A nanobody against a ParB/Sulfiredoxin domain

A leucine in a helix, flanked by a valine and by charged side chains, formed the hydrophobic center of this site on a bacterial ParB/Sulfiredoxin domain-containing protein. All structures and outcomes here were computed, and experiments might show different effects on binding.

Target sequence: MLMSNPELPRLYTPGVVVRRSRLGVVNPETPISVYKDAAGNHALADGNHRSYKAWVLGIAGPERVVIGTIQKDVSQDPDFRPISDLRVIED

Starting nanobody: QVQLQESGGGLVQAGGSLRLSCAASGSVSSILAMGWYRQAPGKQREFVAISFDSYIKYAGSVKGRFTISRDNAKNTVYLQMNSLEPEDTAVYYCNVNTLRGRYWGQGTQVTVSA

Numbering ran sequentially along each chain, without an antibody scheme. The leucine, target L57, met I50, F52 and Y55 of the binder's CDR2, while binder D53 and K57 formed salt bridges with target R20 and E29. Each round altered the incumbent, the best design so far, and was judged against it. Changes always refer to the binder.

Round 1 combined I31->R in CDR1 with F52->Q and was predicted to impair binding. I31 had no stable contact, but F52 had rested against target R20, L23, K53, V56 and L57, a largely nonpolar surface that an amide may suit poorly. The variant could not be placed reliably.

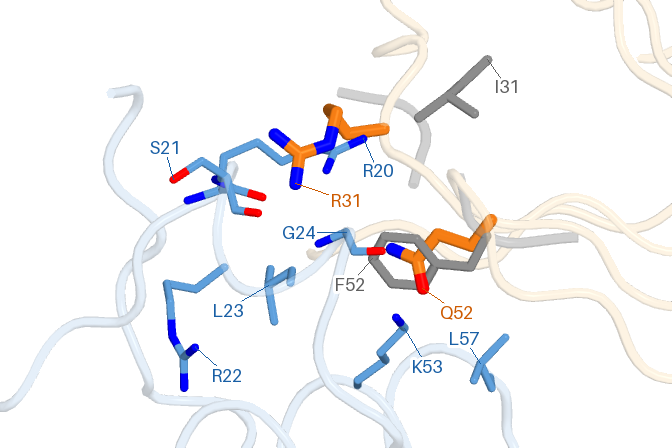
I31->R and F52->Q on the incumbent's pose near target R20, L23 and L57, with old side chains gray, new ones orange and target residues blue. These views use one predicted model apiece and draw its polar contacts as dashes; only those that persist from model to model count as bonds in the text.

In round 2, Y55->G with R102->A in CDR3 was computed to be strongly unfavorable, leaving the pose uncertain. Y55 had lain against target P28, K53 and L57 and hydrogen-bonded to E29, whereas R102 only grazed L57 and G58. Losing the tyrosine seemed the likelier cause.

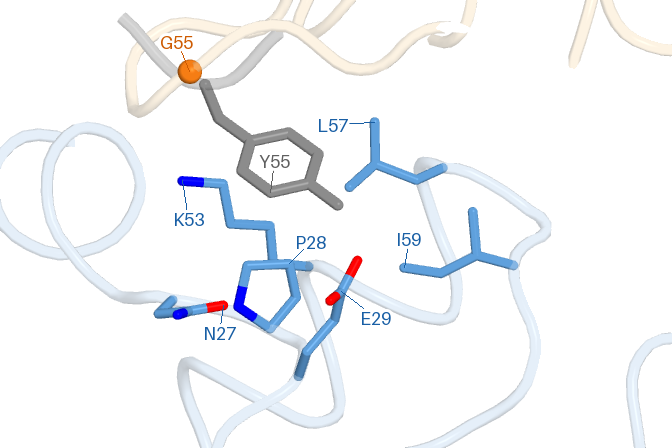
Y55->G on the incumbent's pose, near target P28, E29 and L57.

Round 3, F52->Y with D53->Y, was expected to give a weaker binder. No dependable pose emerged, but a neutral ring could not have preserved the salt bridge from D53 to target R20.

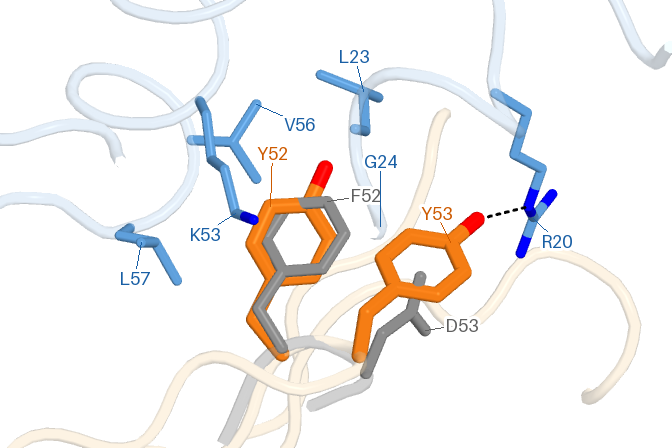
F52->Y and D53->Y beside target R20, L23 and G24.

F52->Y alone, in round 4, was predicted to impair binding, again with an unresolved pose. The only addition was a hydroxyl, which perhaps lacked room or a partner near target L23, V56 and L57.

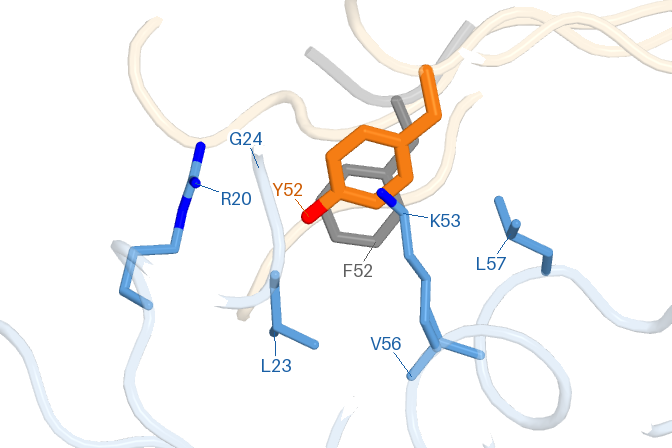
F52->Y among target L23, V56 and L57.

Round 5 isolated F52->Q, which was computed to be unfavorable. The placement was unreliable, but this result and the preceding one suggested that the patch around target L57 disfavored polar groups at this position.

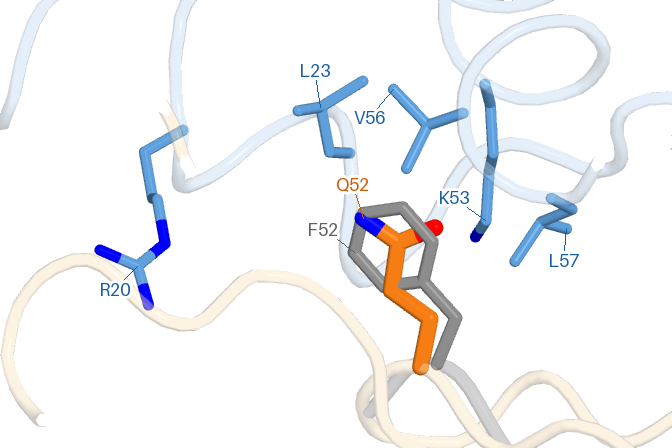
F52->Q near target L23, K53 and L57.

With L32->E and N97->M, round 6 was expected to yield a weaker binder, and its pose was doubtful. L32 in CDR1 had leaned on target R20 and V56, and N97 in CDR3 had hydrogen-bonded to the V56 backbone. Methionine's side chain could not replace that bond, and glutamate may have fitted badly beside the valine.

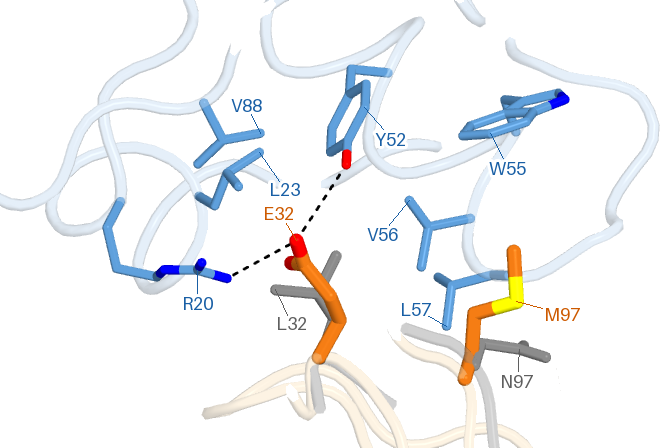
L32->E and N97->M around target R20 and V56.

L32->A, in round 7, was computed to be roughly neutral, and the incumbent stayed. Alanine lost the contact with target R20 and merely brushed V56, so the leucine's bulk appeared dispensable.

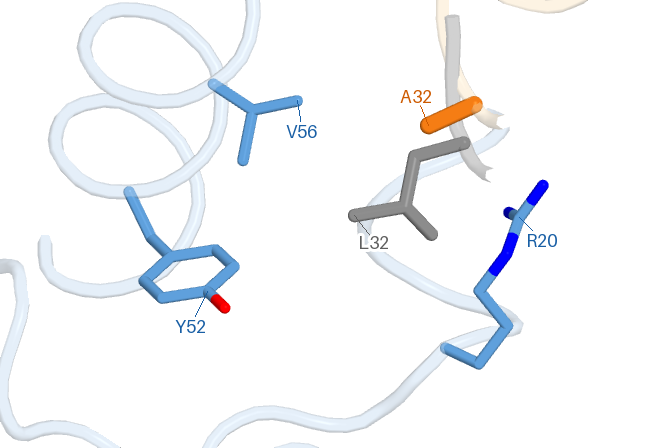
L32->A facing target R20 and V56.

Round 8 made I31->R alone and was predicted to impair binding, with no trustworthy pose. Since I31 had no persistent contact, the contacts did not explain this, although repulsion from target R20 was conceivable.

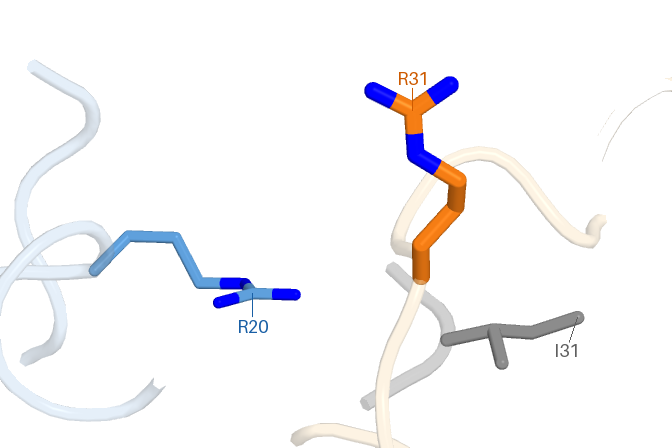
I31->R near target R20.

Pairing I31->A with Y55->R in round 9 was computed to be unfavorable. Arginine might in principle have paired with target E29, but it lacked the ring that had covered P28 and L57. The pose was too uncertain to assign a cause.

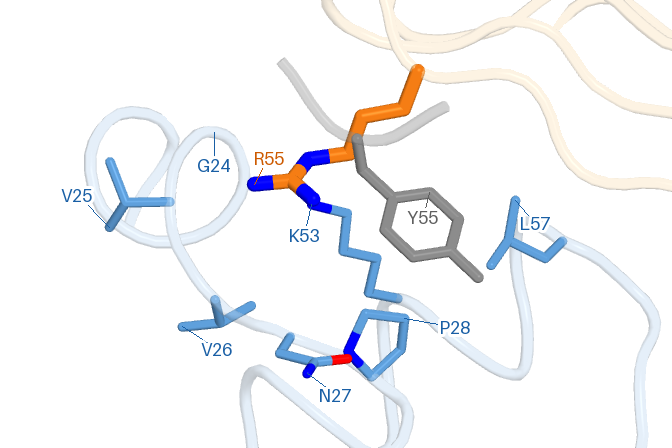
Y55->R near target P28, K53 and L57.

Round 10, F52->N with Y55->F, was expected to produce a much weaker binder and gave no clear pose. It put an amide at the position facing target L23 and L57 and removed the hydroxyl available to E29. Either could have contributed.

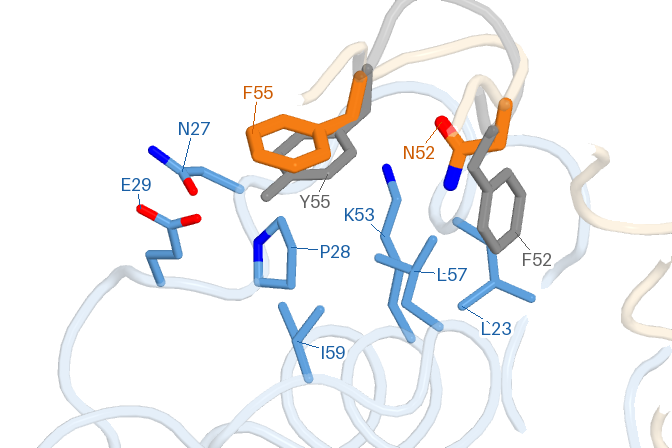
F52->N and Y55->F on the incumbent's pose, near target L23, E29 and L57.

In round 11, S54->D and K57->R were predicted to leave binding about the same and were not kept. Aspartate, like serine, only skimmed target G24, and arginine preserved the salt bridge to E29, suggesting that either cation could serve. Binder R102 gained a hydrogen bond to the target V56 backbone without evident net benefit.

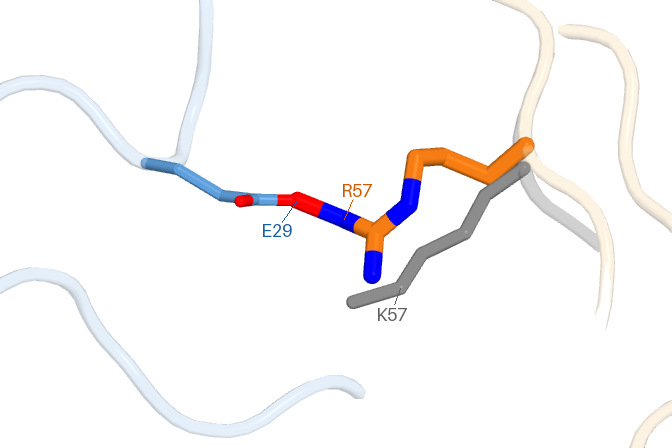
K57->R beside target E29.

F52->L with D53->L, in round 12, was computed to be unfavorable, and the complex was poorly defined. Position 52 stayed hydrophobic, but position 53 gave up the charge that had complemented target R20, a plausible cost.

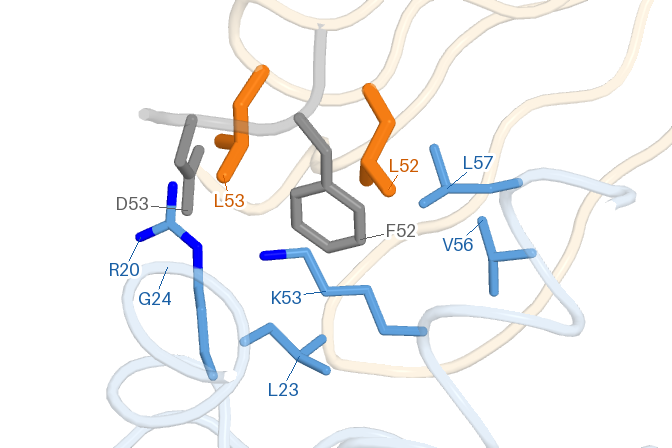
F52->L and D53->L near target R20, L23 and G24.

Round 13 joined F52->I to L99->V in CDR3 and was predicted to impair binding. F52 had covered the patch around target L57, and L99 had touched V88. Branching close to the backbone may have been awkward at either site, but no firm pose was available to show it.

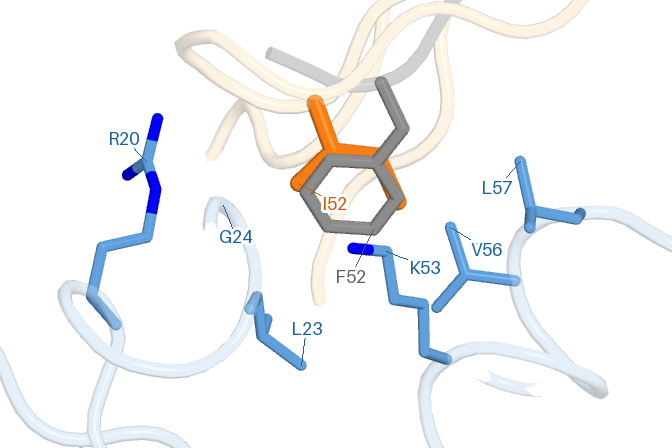
F52->I near target L23, V56 and L57.

A weaker binder was expected from Y55->V and R102->N in round 14, whose placement remained uncertain. Valine could offer no hydrogen bond to target E29 and less surface to P28 and L57, though shortening R102 may also have mattered.

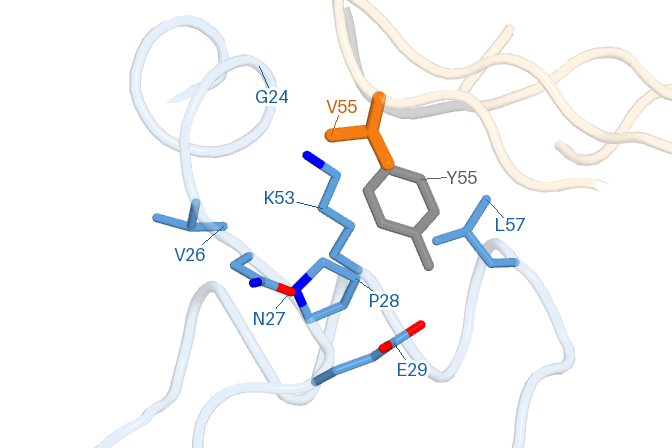
Y55->V on the incumbent's pose, near target P28, E29 and L57.

Round 15 combined F52->L with I56->E, was predicted to improve binding, and became the incumbent. Leucine kept to target K53 and L57, a smaller footprint than the ring's, and neither residue at position 56 made lasting contact. Elsewhere, binder R102 gained a hydrogen bond to target N5, and binder W104 settled against target M3. Neither change could be credited alone, but the contrast with round 12 hinted that D53 was worth keeping.

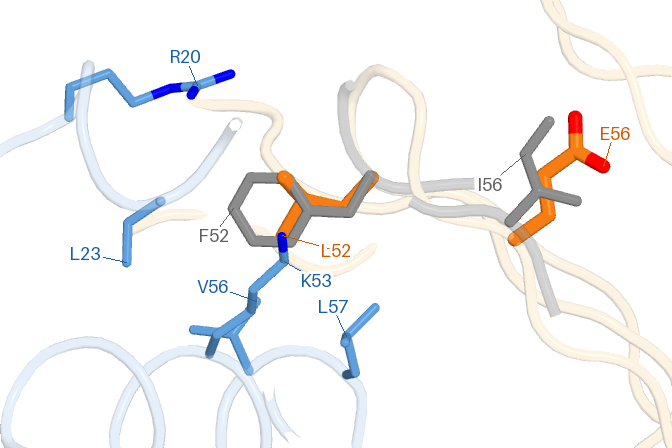
F52->L and I56->E, with target L23, K53 and L57.

L52->M with G101->E in CDR3, in round 16, was computed to be favorable, and both were carried forward. Methionine retained target K53 and L57 and regained L23, perhaps because its flexible chain could follow the surface. Glutamate lost the glycine's faint contact with target L2 and M3, while binder L99 came to rest on target Y52. The contribution of each change was unresolved.

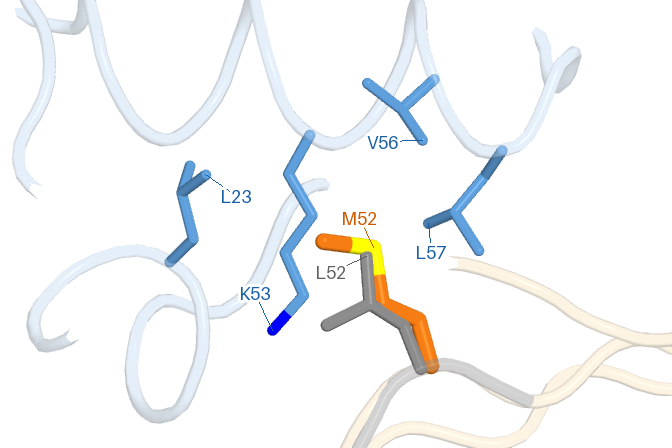
L52->M among target L23, K53 and L57.

Round 17, Y55->P with R102->W, was expected to give a far weaker binder, with no reliable pose. Y55 had by then covered target P28, L57 and I59 while bonding to E29, and R102 had only grazed M1, L2 and M3. Proline could not reproduce the tyrosine's contacts and may have distorted CDR2, while tryptophan added bulk.

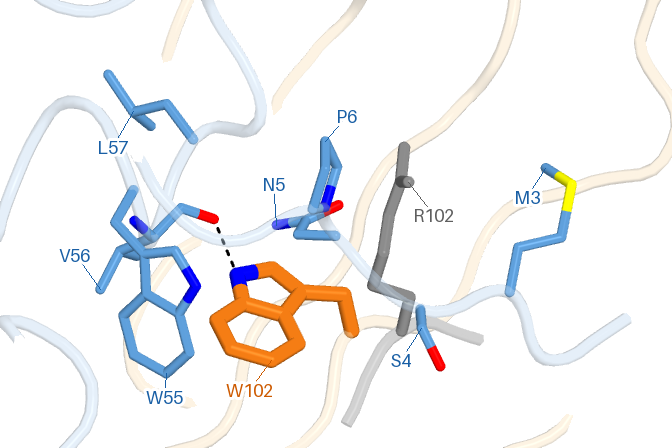
R102->W near target M3, N5 and W55.

In round 18, R100->Y and R102->D were predicted to impair binding. Neither new CDR3 side chain held a contact, and binder N97 lost its bond to the target V56 backbone as binder L99 left target Y52. Replacing these peripheral arginines may have shifted the loop.

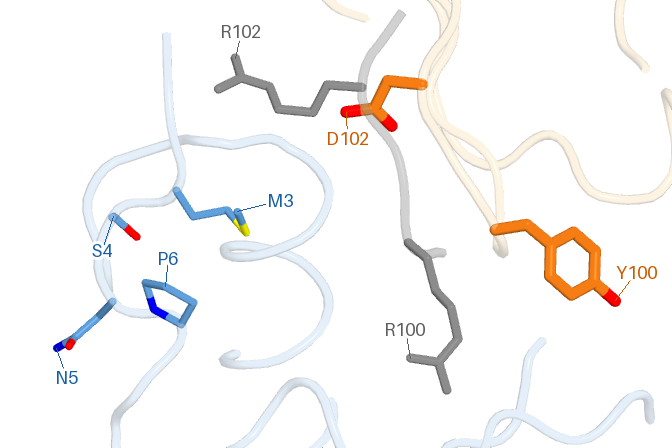
R100->Y and R102->D, with target M3, S4, N5 and P6.

L99->A, in round 19, was computed to be favorable and was kept. Leucine had pressed against target Y52 and V88, whereas alanine only lightly touched Y52 and W55. Reduced contact did not itself explain the gain, but a smaller side chain may have let CDR3 sit better against the helix.

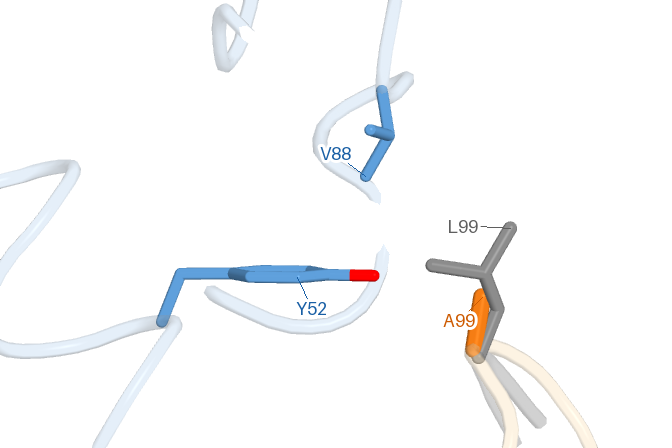
L99->A beside target Y52 and V88.

That design was the best overall, carrying F52->M, I56->E, L99->A and G101->E relative to the start. It was expected to be a much stronger binder, although its modelled interface was only moderately certain.

Final nanobody: QVQLQESGGGLVQAGGSLRLSCAASGSVSSILAMGWYRQAPGKQREFVAISMDSYEKYAGSVKGRFTISRDNAKNTVYLQMNSLEPEDTAVYYCNVNTARERYWGQGTQVTVSA

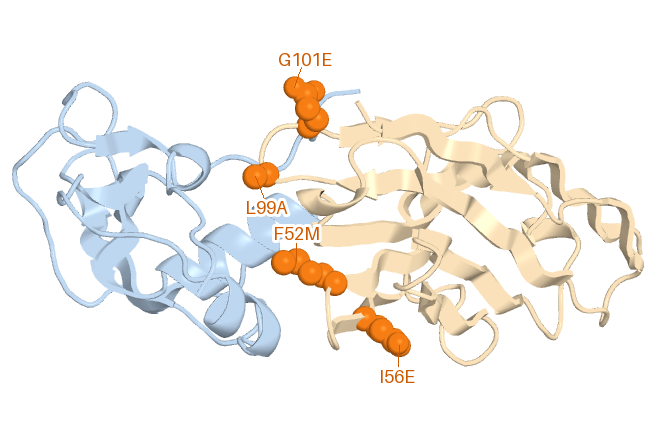
The final complex, with the target pale blue, the binder pale orange and the changed side chains as orange spheres.

The predictions favored a hydrophobic CDR2 core over target L57, with binder I50 beside a flexible, nonpolar residue at 52, here methionine, that also reached target L23 and K53. Tyrosine at binder 55 covered target P28, L57 and I59 and bonded to E29. Every variant lacking it fared worse, though it was never changed alone. At the rim, the favored designs had an acid at binder 53 for target R20 and a cation at binder 57 for target E29.

In CDR3, the predictions favored a small residue at 99, with N97 and R102 hydrogen-bonding to the backbones of target V56 and W55, respectively. Binder L32 tolerated trimming, and the glutamates at 56 and 101 had no separately established role. The changes to avoid, by these predictions, were glutamine or tyrosine at 52 and arginine at 31 and, less certainly because they came in pairs, replacements of D53, Y55, N97 or R102.